# Side-chain requirements of a minibinder against ribosome-binding factor A

Target, bacterial ribosome-binding factor A: MTHHRRERVESLLQQEIATIISRKVADPRVEGANIVAVSISADFHLARVYYSCIYDHRDLDALQKGLDHAKAFIRNELKKVIKLRILPELAFFYDPSIKRGDDVLDLLRSLAPKDE

Starting minibinder: SRRRKLIEATIEVLEMFQENPEILNNLETVKFIFEFVKAAVKRFGKSMTKSERRRLKRLLKRAEKALKGSKSERKRTLMEIIKVLIPVLKRILQ

The two are predicted to dock like this:
Amino acid sequence: MTHHRRERVESLLQQEIATIISRKVADPRVEGANIVAVSISADFHLARVYYSCIYDHRDLDALQKGLDHAKAFIRNELKKVIKLRILPELAFFYDPSIKRGDDVLDLLRSLAPKDE
Amino acid sequence: SRRRKLIEATIEVLEMFQENPEILNNLETVKFIFEFVKAAVKRFGKSMTKSERRRLKRLLKRAEKALKGSKSERKRTLMEIIKVLIPVLKRILQ
Repeated sequence: MTHHRRERVESLLQQEIATIISRKVADPRVEGANIVAVSISADFHLARVYYSCIYDHRDLDALQKGLDHAKAFIRNELKKVIKLRILPELAFFYDPSIKRGDDVLDLLRSLAPKDE
Repeated sequence: SRRRKLIEATIEVLEMFQENPEILNNLETVKFIFEFVKAAVKRFGKSMTKSERRRLKRLLKRAEKALKGSKSERKRTLMEIIKVLIPVLKRILQ
């Protein structure tokens, strides 16, 4: 039961954080952020938010700083839509693996031409 | 070759999953990674030995069952597949 509830909250956080970033955060440094996954710690104090960037040549240090700067605002917006007694603190981590993995998965599933 | 480049890219992605295992705490990410390793085993299966194919297929069945299990069980079974699959792909690449 607890594992399924945590997973539902993780999915909801992923969706709501992405929406808040795209629609409500004005800082241009966060433009292009794509929320890949959210992992909540066992004690529910921390939500690790894994993100990628849709742009290939983006300054990733600036993106990280923009997300860190917007952290409190994002958390306050989450309080308006998510009914939790304790809303976890947010920490943002860059992870390109799912985006790169999706590109490669498409190739793995395609009809392969002969290796010539 | 295009096949060799695809094997190299597959290894790269598998190694990236190992670098940040915390993403495996998320069920949707686990489901994605499961589909990825399953696709890789299917695509390169003809280049694997019988023993390698049997081992990987057994691990895939365990991982599929673990999708309904605990977070730690899902993470462990997928990491085991990745650890087995990377050396197999590196041998095929040689």

Binder helices 1 and 3 lay against the target helix running from S97 to R109. Binder helix 2 and its flanking loops met the target's strands around S39, R48 and Y50, while helix 5 approached target E7. All structures and binding changes described here were computed, and none was observed experimentally. Each variant was compared with the parent, the best design up to that point.

## Helix 5 and the helix 2 region

When K71→R was modeled, the complex was stabilized. Lysine had sat near the like charge of target R6, whereas arginine lay against target E7 and formed salt bridges with E7 and E10. Its broad guanidinium group probably suited this acidic pair, although binder R74 lost its own bridge to E7. The swap was kept.

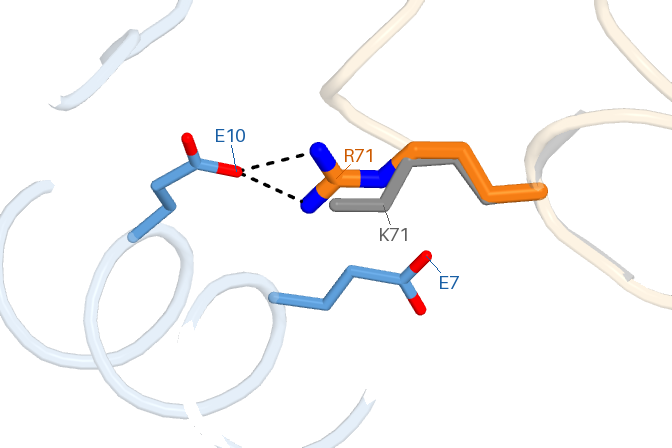
K71→R beside target E7 and E10, with the old binder superimposed on the new pose (old side chain gray, new orange, target residues blue). Only one of the repeated predictions is pictured each time, with dashes for its possible hydrogen bonds; the description keeps to bonds found in a majority of the models.

The E22→D form was predicted to perform better than the parent. Aspartate preserved glutamate's contacts with target S39, R48 and Y50 and added a hydrogen bond to S39, suggesting that the shorter acid fitted these strands more closely. It too was carried forward.

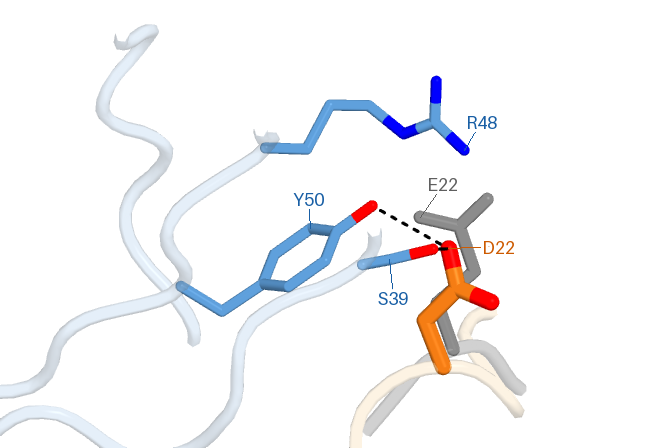
E22→D with target S39, R48 and Y50.

In the following loop, N26→D lowered predicted binding. Asparagine had rested on target V36 and A37 and hydrogen-bonded to the V36 backbone; aspartate bonded to target Q14 instead. A charged group lacking the amide's hydrogen-bond donor may have suited the strand less well.

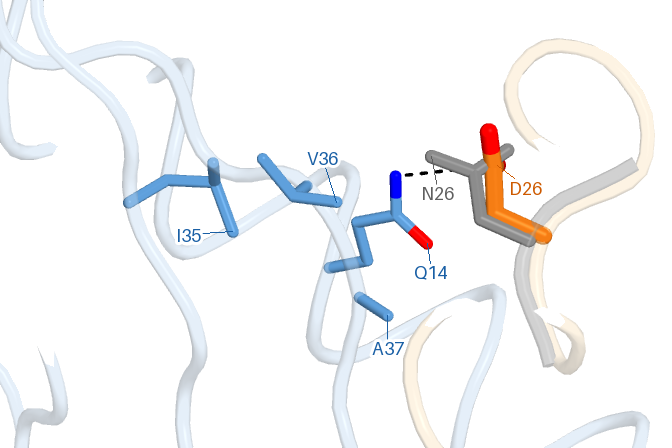
N26→D with target Q14, I35, V36 and A37.

## Helix 3 and its neighbors

For I23→V with F36→H, computed binding went down sharply. Binder position 23 left target V36 and only grazed S97. Phenylalanine had covered target G101, V104, L105 and L108, but the more polar histidine just brushed L108. Both swaps reduced nonpolar contact, and their effects could not be separated.

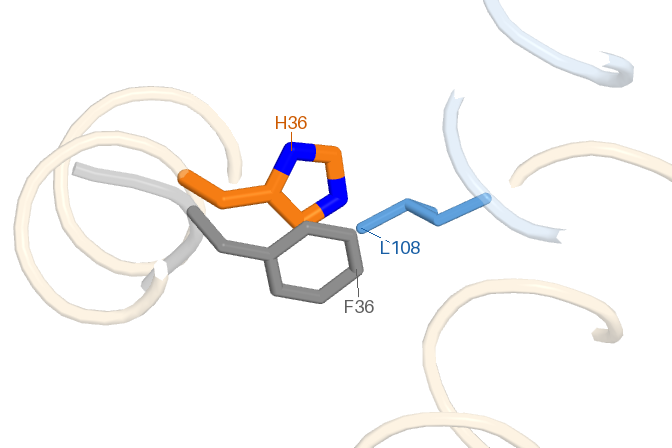
F36→H near target L108, with the old binder superimposed on the new pose.

With A9→V and R71→D, the binder was expected to bind far less avidly. No reliable placement emerged, so new contacts could not be read. Alanine had touched target V104, and an acid replacing the arginine beside target E7 and E10 would plausibly be repelled, but neither swap was isolated.

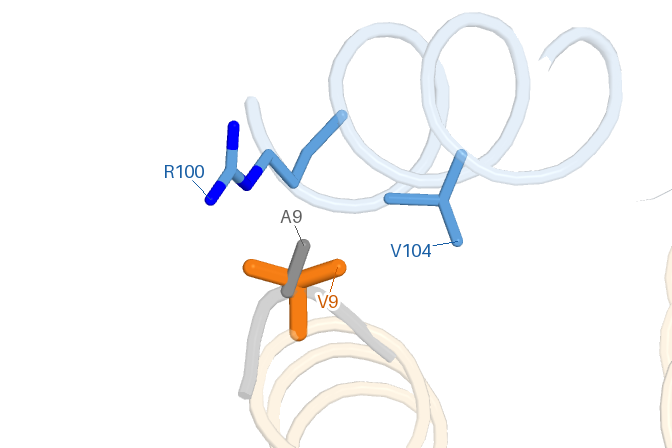
A9→V with target R100 and V104.

When F32→Y was modeled, the stability of the complex was essentially unaffected. Phenylalanine had lain across target I98, G101, D102 and L105. Tyrosine gave up packing on G101 and L105 but hydrogen-bonded to D102 and the nearby backbone, apparently an even trade. The parent was retained.

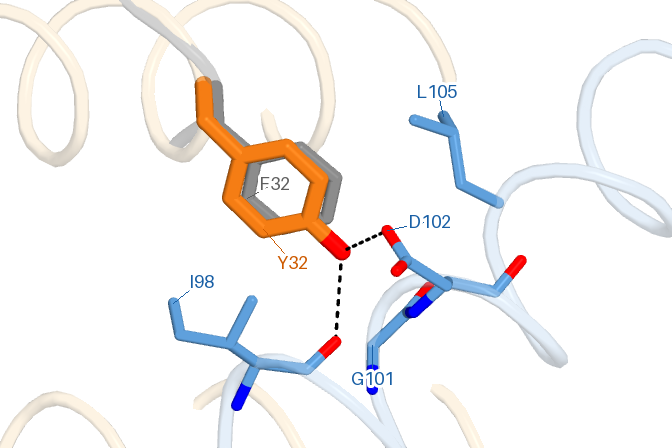
F32→Y with target I98, G101, D102 and L105.

## Charged and polar contacts

The R71→E form performed far worse than the parent in the model. The salt bridges to target E7 and E10 vanished, and glutamate found no lasting partner. Charge reversal alone was thus costly, consistent with an acidic patch that favors a cation.

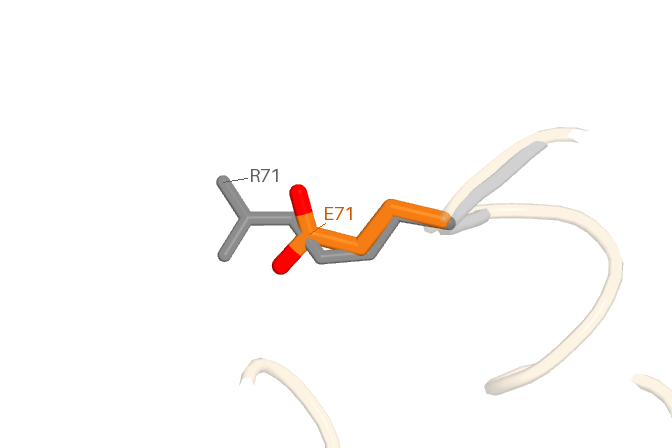
R71→E, with the old binder superimposed on the new pose and no target residue close enough to draw.

On helix 2, D22→R greatly lowered predicted binding. Arginine still touched target Y50, but lost the hydrogen bonds to S39 and Y50 and placed a positive charge beside R48, formerly a salt-bridge partner. Binder N20, N25 and N26 also lost contacts, suggesting a disturbance along the strands.

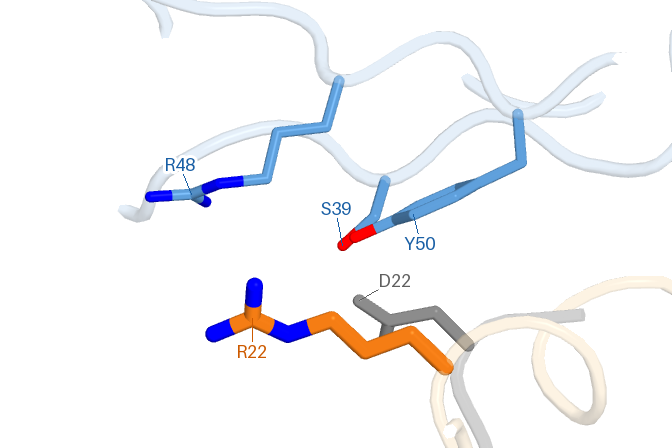
D22→R with target S39, R48 and Y50.

For N26→D with R43→S, computed binding went down. Aspartate again left target V36 and A37 for Q14. Arginine had hydrogen-bonded to the backbone of target L107, L108 and S110, whereas the short serine reached only L108. Since N26→D was unfavorable alone, the cost of serine remained uncertain.

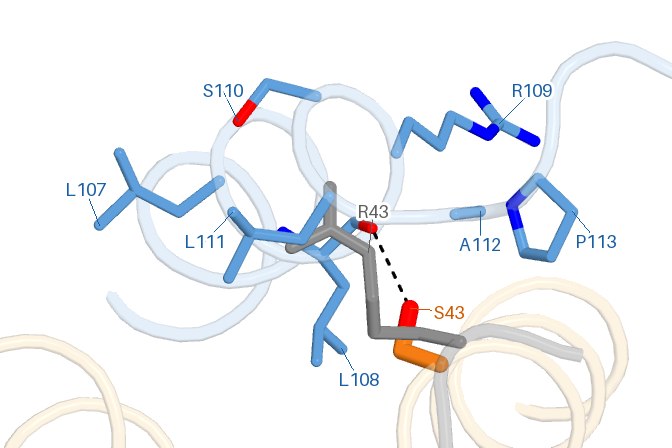
R43→S beside the target segment from L107 to P113.

## Nonpolar contacts on the strands and target helix

With I23→G, the binder was expected to bind far less avidly. Isoleucine had rested on target V36, while glycine made no persistent contact, and binder N20 and D22 lost interactions with the strands. The isoleucine may have braced this region, and glycine's flexibility could also have loosened helix 2.

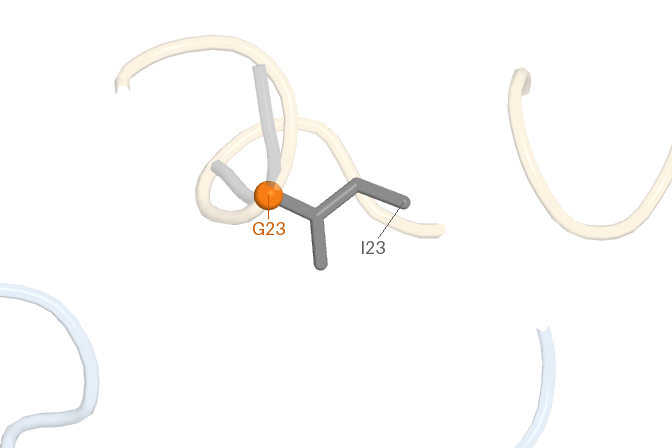
I23→G, with the old binder superimposed on the new pose and no target residue within drawing range.

When A40→L was modeled, the complex was about as stable as before. Both side chains only skimmed target L108, so the added bulk on helix 3 seemingly found nothing to fill. The swap was not kept.

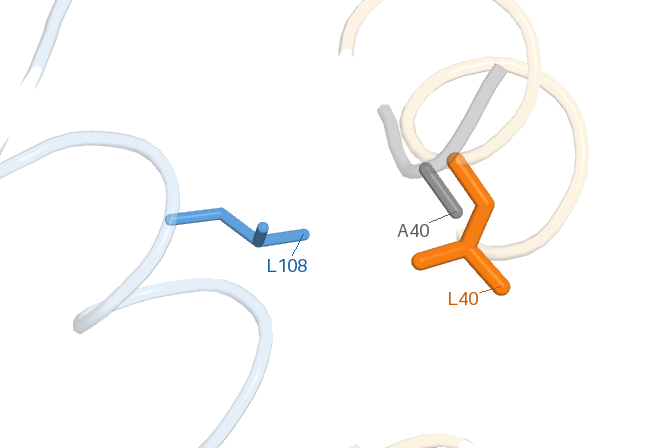
A40→L near target L108.

The form combining L6→M and F17→I was predicted to perform far worse than the parent. Leucine had contacted target L107 and L108, and phenylalanine target S97, at opposite ends of the helix 1 contact surface. The variant could not be placed dependably, leaving both the mechanism and the responsible swap unknown.

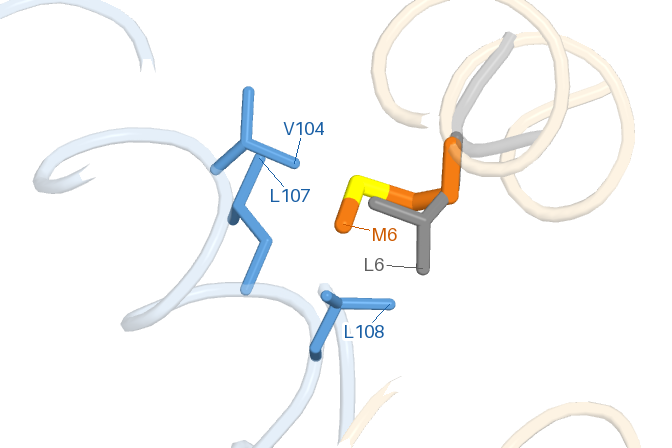
L6→M with target V104, L107 and L108, the variant superimposed on the parent's pose.

On helix 3, F36→V kept predicted binding steady and was not adopted. Valine touched only target L105, abandoning G101, V104 and L108. The contacts did not explain this tolerance, but the result indicated that the aromatic ring was dispensable.

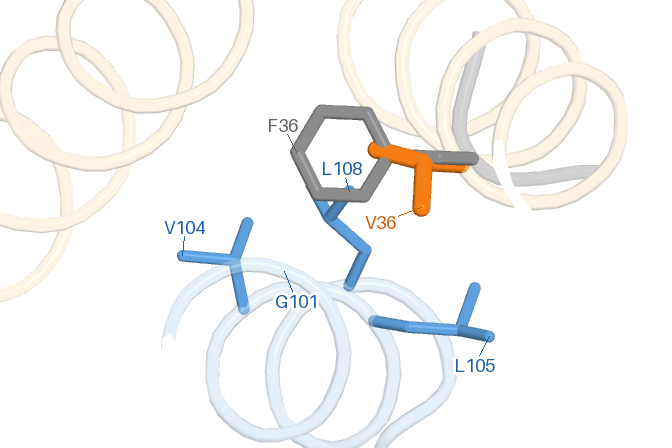
F36→V with target G101, V104, L105 and L108.

For F44→E, computed binding fell steeply, and the model settled on no trustworthy arrangement. Phenylalanine had lain against target L108. A carboxylate would be a poor partner for that leucine, and might also have disrupted the binder's own packing.

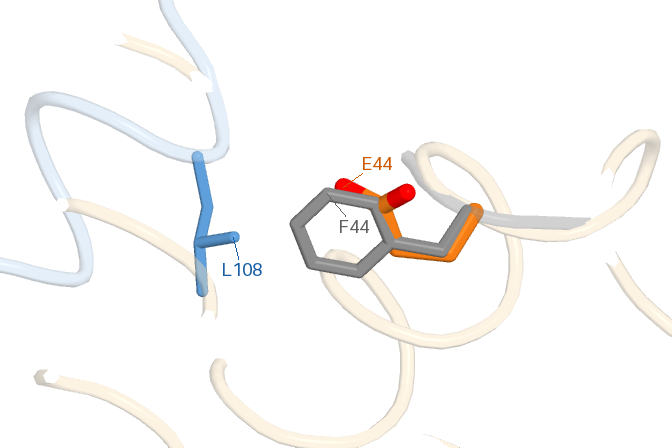
F44→E near target L108, the variant superimposed on the parent's pose.

## Helix 1 and the start of helix 3

With F17→W and T29→N, the binder was expected to bind more avidly. Tryptophan kept phenylalanine's contact with target S97, added a hydrogen bond to it and extended to I98. Asparagine, like threonine, bonded to the target V36 backbone and touched I98. Binder N20 and I23 gained contacts with target D95, while A9 and V13 left target V104. The larger indole offered a plausible explanation, but neither swap was tested alone. Both were carried forward.

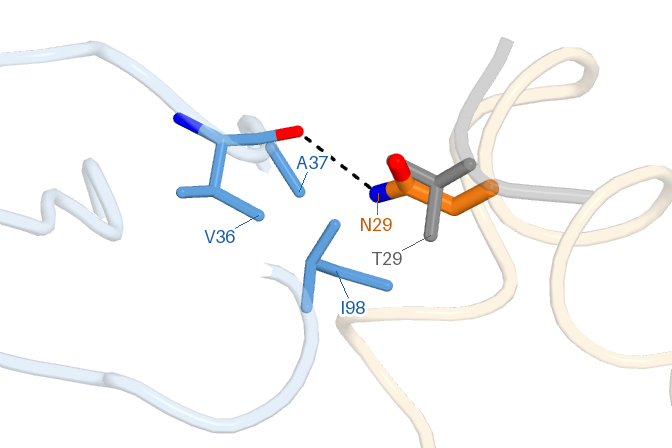
T29→N with target V36, A37 and I98.

When R3→N was modeled, the complex was essentially unaffected. Neither residue engaged the target consistently, so this position near the start of helix 1 probably lay outside the interface. The parent was retained.

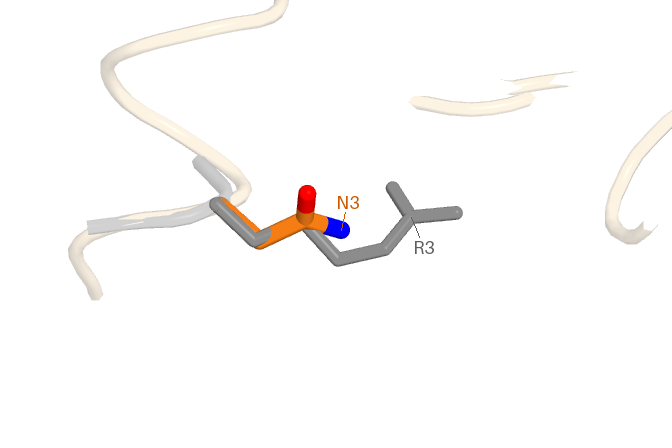
R3→N, with no target residue near enough to be shown.

## The interface as a whole

The best design carried F17→W, E22→D, T29→N and K71→R. Its predicted binding was far better than that of the starting design, and its interface was modeled with confidence.

Final sequence: SRRRKLIEATIEVLEMWQENPDILNNLENVKFIFEFVKAAVKRFGKSMTKSERRRLKRLLKRAEKALKGSRSERKRTLMEIIKVLIPVLKRILQ

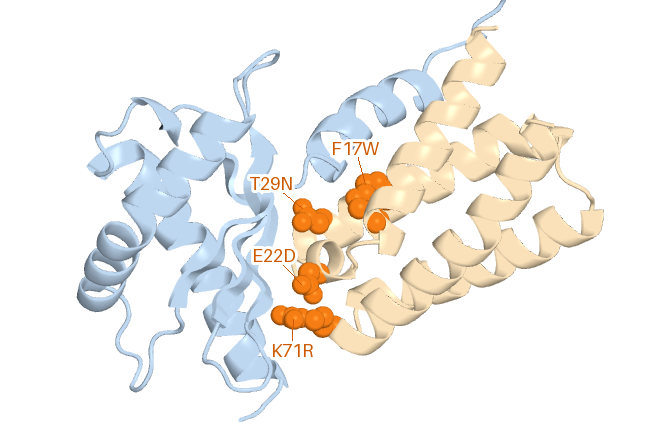
The final complex, with the target pale blue, the binder pale orange and side chains differing from the start as orange spheres.

The predictions favored arginine at binder position 71, facing target E7 and E10, and a short acid at position 22. In the final model, D22 hydrogen-bonded to target S39 and Y50, although its salt bridge to R48 was no longer present. Nearby, position 23 favored a substantial hydrophobic side chain, and position 26 preferred asparagine to aspartate. Tryptophan 17 and asparagine 29, near target I98, were favored as a pair.

Along the target helix, the predictions supported nonpolar cover of L108, particularly by binder F44, with L6 and R43 alongside. Position 32 accepted either phenylalanine or tyrosine, position 36 tolerated valine, and the swaps at 3 and 40 offered no gain. The changes to avoid were charge reversal at 22 or 71, glycine at 23, and an acid at 26 or 44.